The starting design is a nanobody of 125 residues, modelled against a death domain-containing protein from Cyprinidae, the carp family.

Target sequence: MDEIAAKLGSQWKTLADHLEMSEKEIRVIESDSEDVELQAKMLLVAWQDREGPQATMESLVTALNSAGFNNITEGLNEFTVAFVAW

Starting nanobody: QVQLVESGGGLVQTGGSLRLSCAASGRTSSINVMGWFRQAPGKEREFVSSIIWRNGVTFYANSVKGRFTISRDNAKNTVYLQMNSLKAEDTAVYYCAARVSDGLQFVNEKNFDYWGQGTQVTVSS

Computed backbone of the complex, before any changes:
Amino acid sequence: MDEIAAKLGSQWKTLADHLEMSEKEIRVIESDSEDVELQAKMLLVAWQDREGPQATMESLVTALNSAGFNNITEGLNEFTVAFVAW
Amino acid sequence: QVQLVESGGGLVQTGGSLRLSCAASGRTSSINVMGWFRQAPGKEREFVSSIIWRNGVTFYANSVKGRFTISRDNAKNTVYLQMNSLKAEDTAVYYCAARVSDGLQFVNEKNFDYWGQGTQVTVSS
């Protein structure tokens, strides 16, 4: 989660639009912090809460690729899963 | 109602370490987020770190990332702040805070409902 948030940075709203996050949710995230990495992490938390059991690394990678963030997903999915275990 | 009691503050030299604790009591089952804020003399209170109670996801201010670690003990309803590589600029009163409302607010102090009395941390050269 942290690696993705850091790499998204200021582009987190592009992913938010692709994930169909509401304008209200986006404004709440923006009002809570001005730090774009924290905002990106808040987006990922909101997505995880919405999807519940369907919030898998595979589904997140699919969404990132669909939104044009292939640069973020290269080599990421296996490491992120193994990192929780490490 | 929720009561928060901080402990672990003190005097430490630059480069040293200190661990703060915050014990929650009362209606602790209603807590959604716990966090740490700090206020240096003459400055506004600023966000340090927070943790989402249900899943353990953490947030850090850039100024402390890599040096401070927030953690929790669910059985004791206690949150900790491990502070390493301390600098003079970390000198402040550290406040524990808790949020009981639902939502996506994890960082801004205006959204935290309960506050401790604060514990002084002083970093000297």

Numbering runs sequentially along each chain. The nanobody sits on a largely helical surface. In its CDR2 loop, F59 lies against target L38, K41 and M42, while R54 forms a salt bridge with target D49. In CDR3, the backbone of residues 106 to 108 hydrogen-bonds to target D32. From the framework, N62 and K65 reach target D35 and E37. All structures and binding effects here are computed and would need testing in the laboratory.

Each candidate mutates the nanobody and is compared with the running best, initially the starting design.

## Candidate 1: L104I+N108Q

In CDR3, L104 rests against target I29 and A46, and N108 hydrogen-bonds to target S31 and D32. The variant's predicted affinity sinks below the running best. I104 keeps its neighbours and adds target V28, but Q108 loses the backbone-to-backbone bond with D32. The longer amide may shift the loop, though either mutation could be responsible.

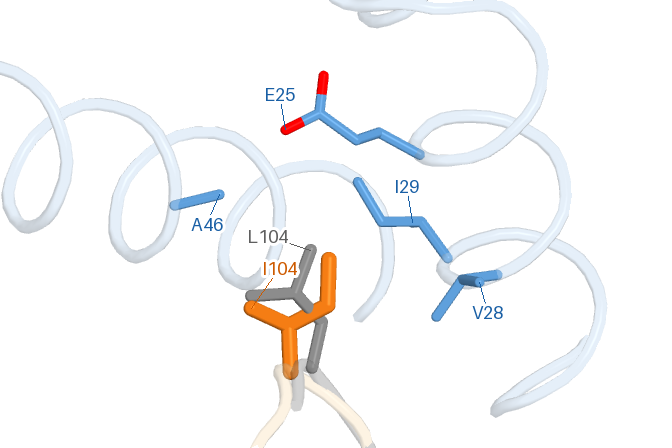
L104I beside target V28, I29 and A46, with the old side chain gray, the new one orange and target residues blue. Dashes in these pictures mark polar contacts in a single prediction; the description keeps to bonds found in a majority of the models.

## Candidate 2: F59M+Q105L+N108E

F59 covers target L38, K41 and M42, Q105 touches target V28 and D32, and N108 bonds to that same aspartate. This variant is predicted to be strongly affinity-lowering. No reliable binding pose emerges. Plausibly, flexible methionine replaces a flat ring poorly, and glutamate brings an unwelcome negative charge near D32.

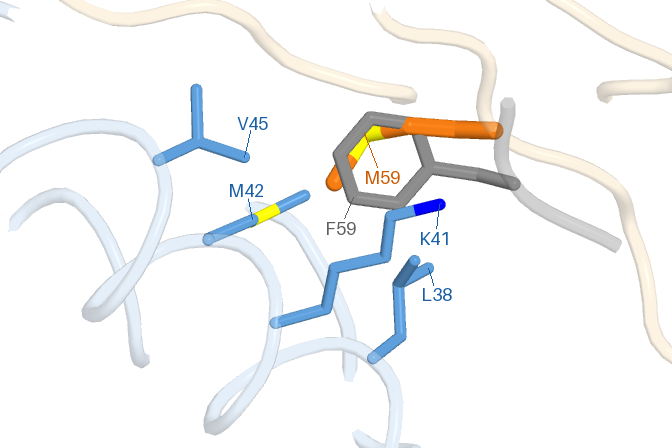
F59M with target L38, K41, M42 and V45.

## Candidate 3: F59T+N108Y

These mutations replace the CDR2 ring over target L38 and M42 and the CDR3 amide beside target S31 and D32. The prediction flags a large affinity loss, and the nanobody's placement is uncertain. Threonine may cover too little hydrophobic surface, while tyrosine may crowd the loop.

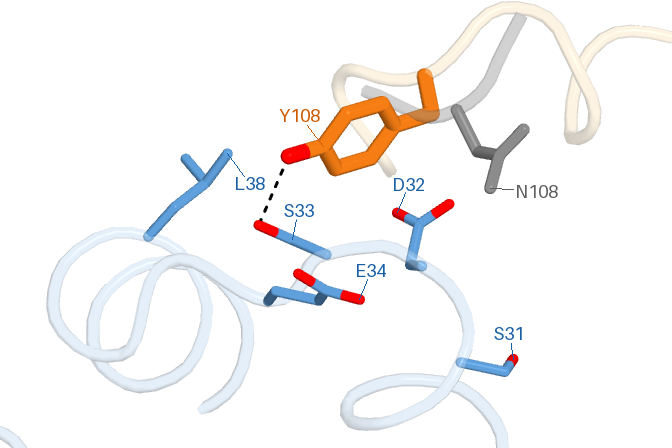
N108Y with target S31, D32, S33 and E34.

## Candidate 4: V57I+T58D

In CDR2, V57 only grazes target M1, K41 and V45, and T58 bonds to K41 through its backbone. Predicted affinity rises above the running best, so both mutations are carried forward. The larger I57 settles against M1 and V45. D58 keeps the backbone bond and adds a salt bridge to K41, despite lying near the like-charged target D2. Better packing and charge pairing may both contribute.

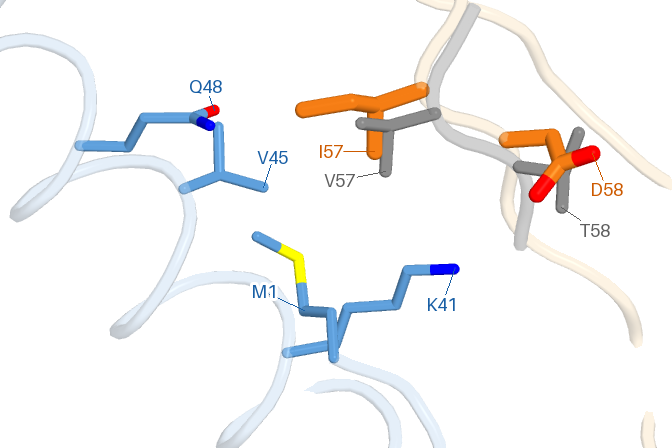
V57I+T58D with target M1, K41, V45 and Q48.

## Candidate 5: F59L+V107Y

F59 and V107 share target L38 and M42, and V107 also touches target D32 and S33. The model marks this variant as strongly affinity-lowering and cannot place it with confidence. Both replacements can make hydrophobic contacts, so shape may be the problem: leucine is not flat, and tyrosine is much bigger than valine.

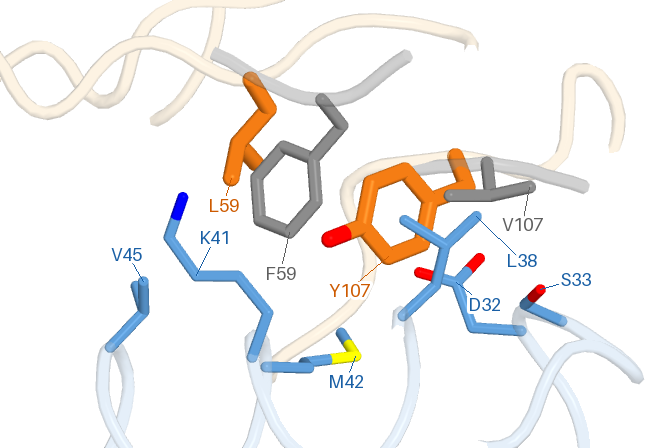
F59L+V107Y with target D32, S33, L38, K41 and M42.

## Candidate 6: D58A+N111R

D58 forms the salt bridge to target K41, and N111 in CDR3 hydrogen-bonds to target D32. The forecast is an affinity loss. A58 retains only the backbone bond, and R111 finds no lasting partner despite its positive charge. N108 also loses its backbone-to-backbone bond with D32, so the cost could come from either loop.

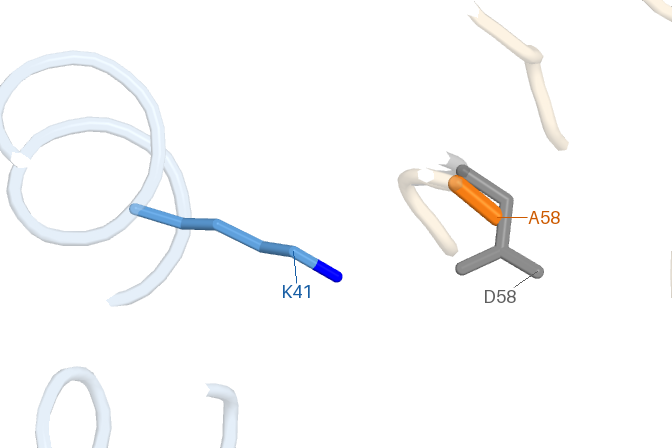
D58A beside target K41.

## Candidate 7: F59I+F106W+V107L

All three original side chains touch target M42, with F106 also reaching target V45. Computed affinity falls far below the running best, and no dependable pose is found. The replacements remain hydrophobic, but enlarging adjacent CDR3 residues while removing the CDR2 ring probably spoils their fit.

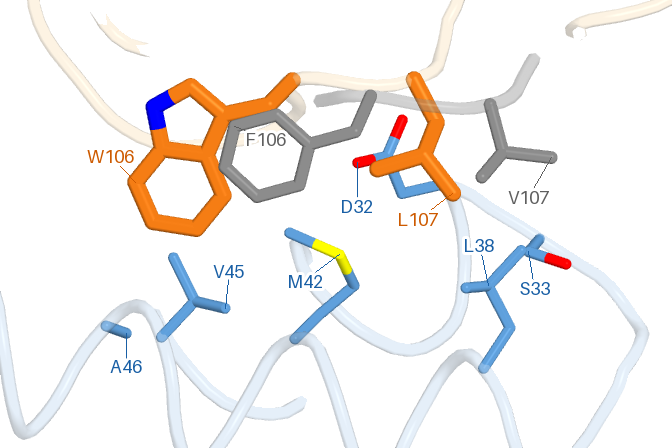
F106W+V107L with target D32, L38, M42 and V45.

## Candidate 8: F59N+N111L

F59 lies over target L38, K41 and M42, while N111 bonds to target D32. The variant is predicted to be sharply affinity-lowering. Without a trustworthy pose, the explanation rests on chemistry: a small polar amide seems a poor cover for leucine and methionine. The role of L111 is unresolved.

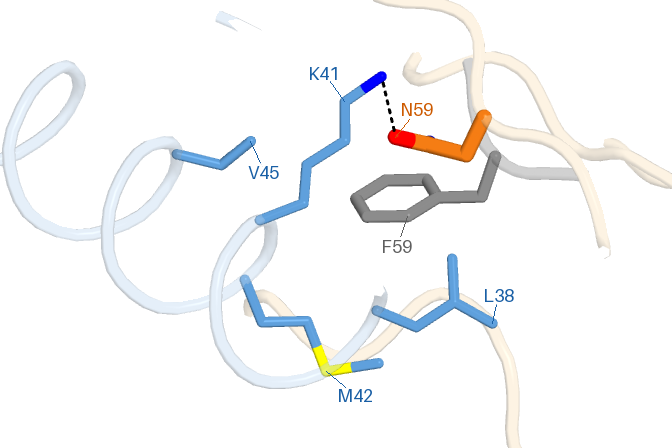
F59N with target L38, K41, M42 and V45.

## Candidate 9: F59P+F106R

Both phenylalanines contact target M42, one from each loop. A large affinity loss is predicted, with no settled binding arrangement. Proline could distort the CDR2 backbone, and arginine would place a charge where a ring met the nonpolar M42 and V45.

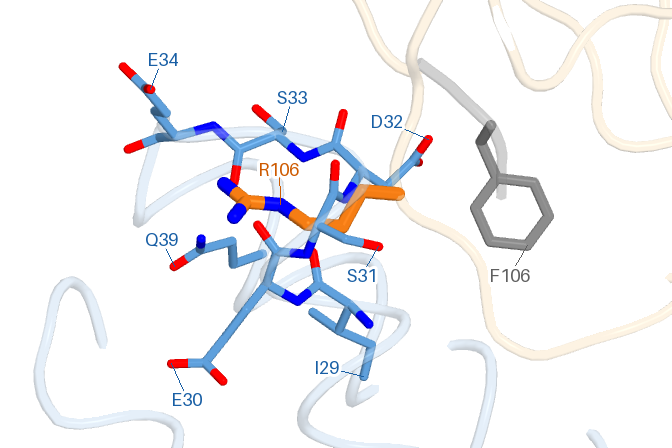
F106R, laid onto the earlier design's pose, with target S31, D32, S33 and E34.

## Candidate 10: R54Y+D58R+F106V

R54 and D58 form salt bridges with target D49 and K41 respectively, and F106 touches target M42 and V45. Predicted affinity stays about level with the running best, which is retained.

Y54 rests against D49 and hydrogen-bonds to it, R58 keeps the backbone bond to K41, and V106 still holds D32 and M42. Some packing by nanobody I52, L104 and V107 disappears. The contacts do not explain why these losses cost so little, but neither salt bridge appears indispensable.

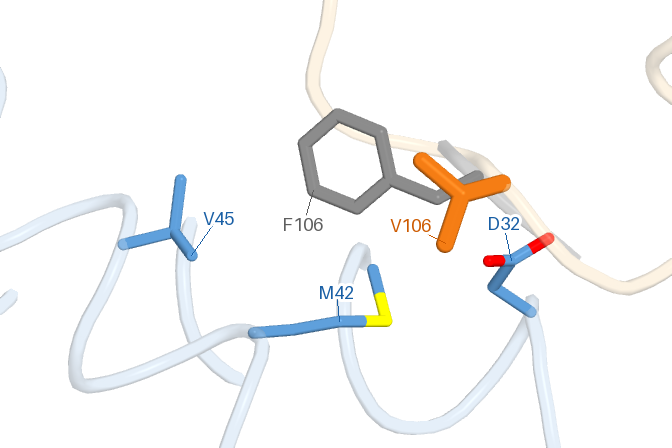
F106V with target D32, M42 and V45.

## Candidate 11: S101A+F106Y

S101 in CDR3 has no persistent target contact, while F106 touches target M42 and V45 and bonds to D32 through its backbone. The model rates this variant as affinity-enhancing, and it becomes the running best, keeping V57I+T58D. Y106 makes the same contacts as phenylalanine, and A101 makes none. The contacts therefore leave the gain unexplained, and neither mutation can be credited alone.

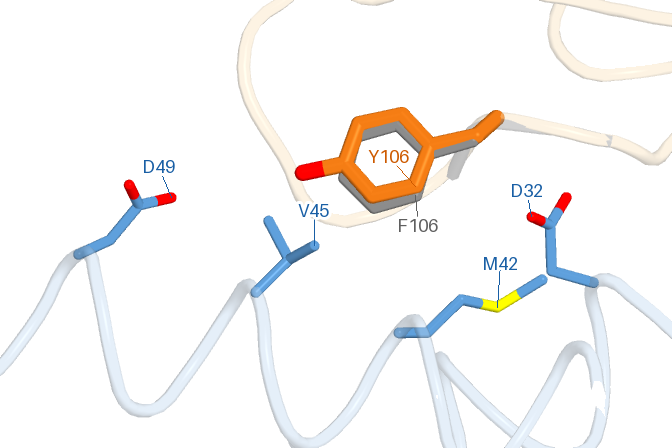
F106Y with target D32, M42, V45 and D49.

## Candidate 12: L104A+N108I

L104 now touches target E25, I29 and A46, and N108 bonds to target S31 and D32. The prediction flags an affinity loss. A104 merely brushes V28 and D32, while I108 loses the S31 bond and the backbone-to-backbone link to D32. Nanobody residues 105 to 107 also shed some packing, suggesting that CDR3 sits less snugly.

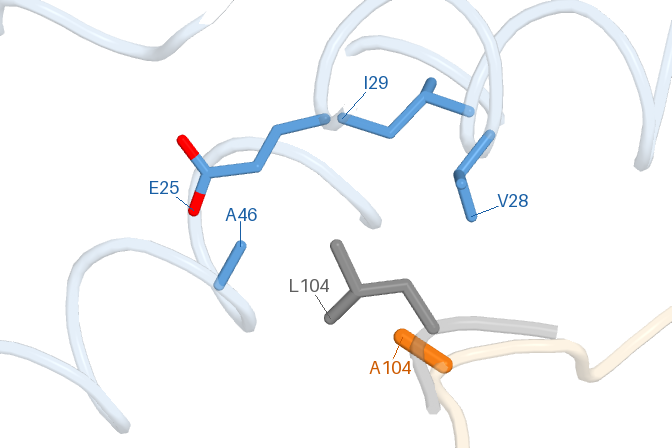
L104A with target E25, V28, I29 and A46.

## Candidate 13: D102E+N108I

D102 in CDR3 makes no stable contact with the target, whereas N108 engages target S31 and D32. Expected affinity drops below the running best. E102 stays out of contact. I108 preserves the backbone bonds to D32 but gives up S31, and nanobody N111 loses its bond to D32. Isoleucine may disturb the polar network around it.

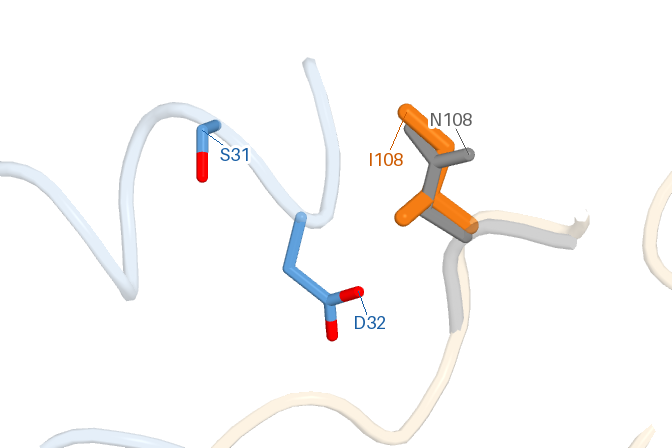
N108I beside target S31 and D32.

## Candidate 14: V107Y+K110L

V107 nestles among target S33, L38 and M42, while K110 in CDR3 only skims target S31. This variant is predicted to be strongly affinity-lowering and yields no convincing pose. Tyrosine at 107 again accompanies a large decline, this time with F59 intact, suggesting limited room there, although K110L may contribute.

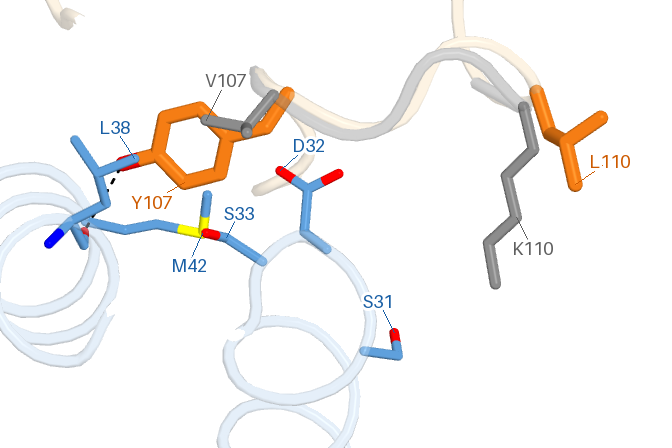
V107Y+K110L with target S31, D32, S33, L38 and M42.

## Candidate 15: I52K+F59D

I52 in CDR2 lightly contacts target V45, and F59 covers target L38, K41 and M42. The forecast is a large affinity loss, with the binding position unresolved. Aspartate could in principle pair with K41, but setting charges against a mostly hydrophobic patch probably costs too much lost hydration.

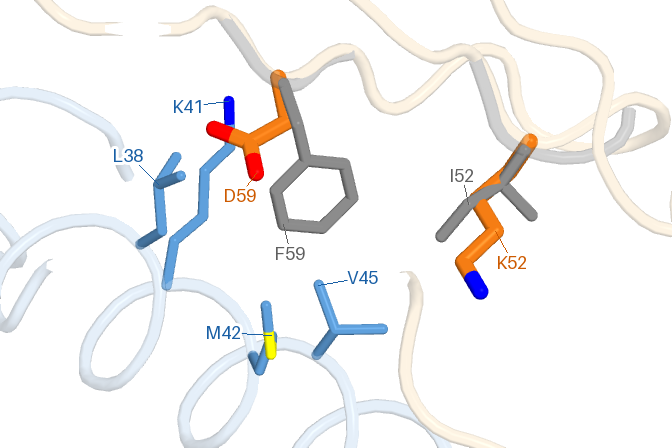
I52K+F59D, laid onto the earlier design's pose, with target L38, K41, M42 and V45.

## Candidate 16: Q105N+V107N

Q105 lies against target V28 and D32, and V107 against target S33, L38 and M42. Modelled affinity sinks far below the running best. The shorter N105 hardly reaches its partners. N107 gains a hydrogen bond to D32 but abandons valine's packing, while nanobody N108 and N111 each lose a bond to D32. The new polar contact apparently cannot repay these losses.

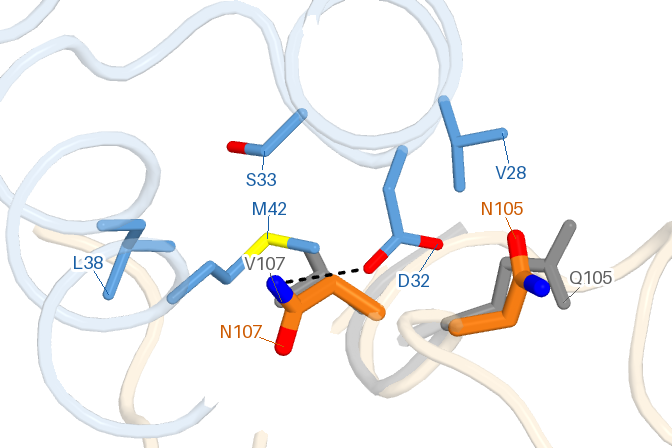
Q105N+V107N with target V28, D32, S33, L38 and M42.

## Candidate 17: I57L+N108L+N111G

I57 touches target M1 and V45, N108 bonds to target S31 and D32, and N111 also bonds to D32. The model classes the variant as strongly affinity-lowering. L57 loses M1, L108 loses the S31 bond and the backbone-to-backbone link, and G111 has no steady partner. Nanobody F59 gains V45 and D58 moves away from target D2, but glycine's flexibility and the weakened CDR3 attachment may outweigh that.

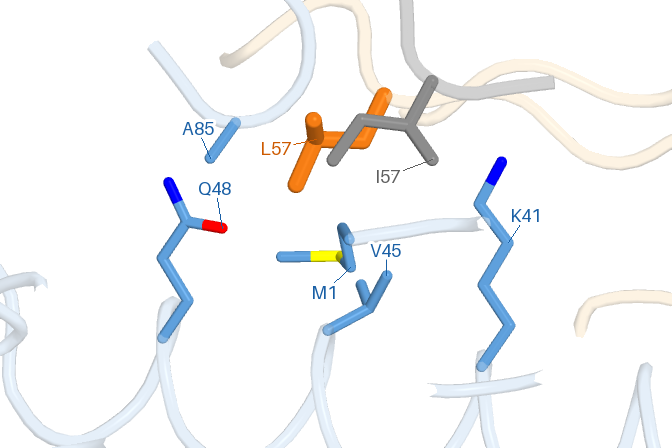
I57L with target M1, K41, V45 and Q48.

## Candidate 18: L104A+N108I+N111V

L104 contacts target E25, I29 and A46, N108 bonds to target S31 and D32, and N111 bonds to D32. The prediction flags an affinity gain, and this becomes the running best.

A104 makes only glancing contacts and V111 has no steady ones, but I108 keeps the backbone-to-backbone bond with D32, and Q105 gains a hydrogen bond to S31. Nanobody N62 loses target D35, Y106 loses M42, and V107 loses L38.

The only difference from candidate 12 is N111V, so that mutation turns a predicted loss into a gain in this background. Valine may help the loop hold its shape beside I108, an indirect effect that the contacts cannot confirm.

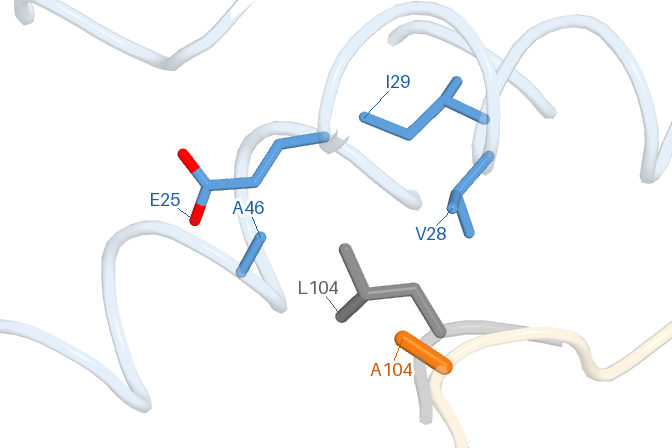
L104A with target E25, V28, I29 and A46.

## The resulting design

Candidate 18 is the best overall, carrying V57I+T58D+S101A+L104A+F106Y+N108I+N111V. Its predicted binding is far better than that of the starting design, and its modelled interface is moderately confident.

Final nanobody: QVQLVESGGGLVQTGGSLRLSCAASGRTSSINVMGWFRQAPGKEREFVSSIIWRNGIDFYANSVKGRFTISRDNAKNTVYLQMNSLKAEDTAVYYCAARVADGAQYVIEKVFDYWGQGTQVTVSS

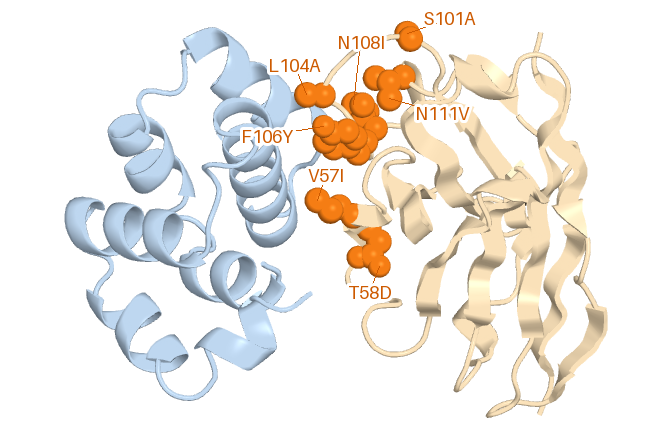
The final complex, with the target pale blue, the nanobody pale orange and side chains that differ from the start shown as orange spheres.

## What the target wants

The predictions favor hydrophobic cover over target L38 and M42, supplied by phenylalanine at nanobody position 59 and a compact valine at 107. Every candidate replacing either fares far worse, although always with other mutations present. Aliphatic, polar or charged replacements at 59, and larger or polar ones at 107, look best avoided.

They also favor a CDR3 backbone that holds target D32 through positions 106 to 108, with glutamine at 105 against target V28 and S31. Position 106 accommodates phenylalanine, tyrosine or, in one combination, valine, while tryptophan and arginine appear only in designs with large predicted losses. Isoleucine at 108 is favored only in the company of A104 and V111, so these positions should be judged together.

Around this core, the models favor isoleucine at 57 against target M1 and V45, together with aspartate at 58 beside target K41. R54 and K65 keep their salt bridges to target D49 and E37, though the pairings at 54 and 58 seem negotiable. Above all, the predictions favor preserving the central hydrophobic fit and the backbone grip on D32, and keeping new charge or bulk out of that core.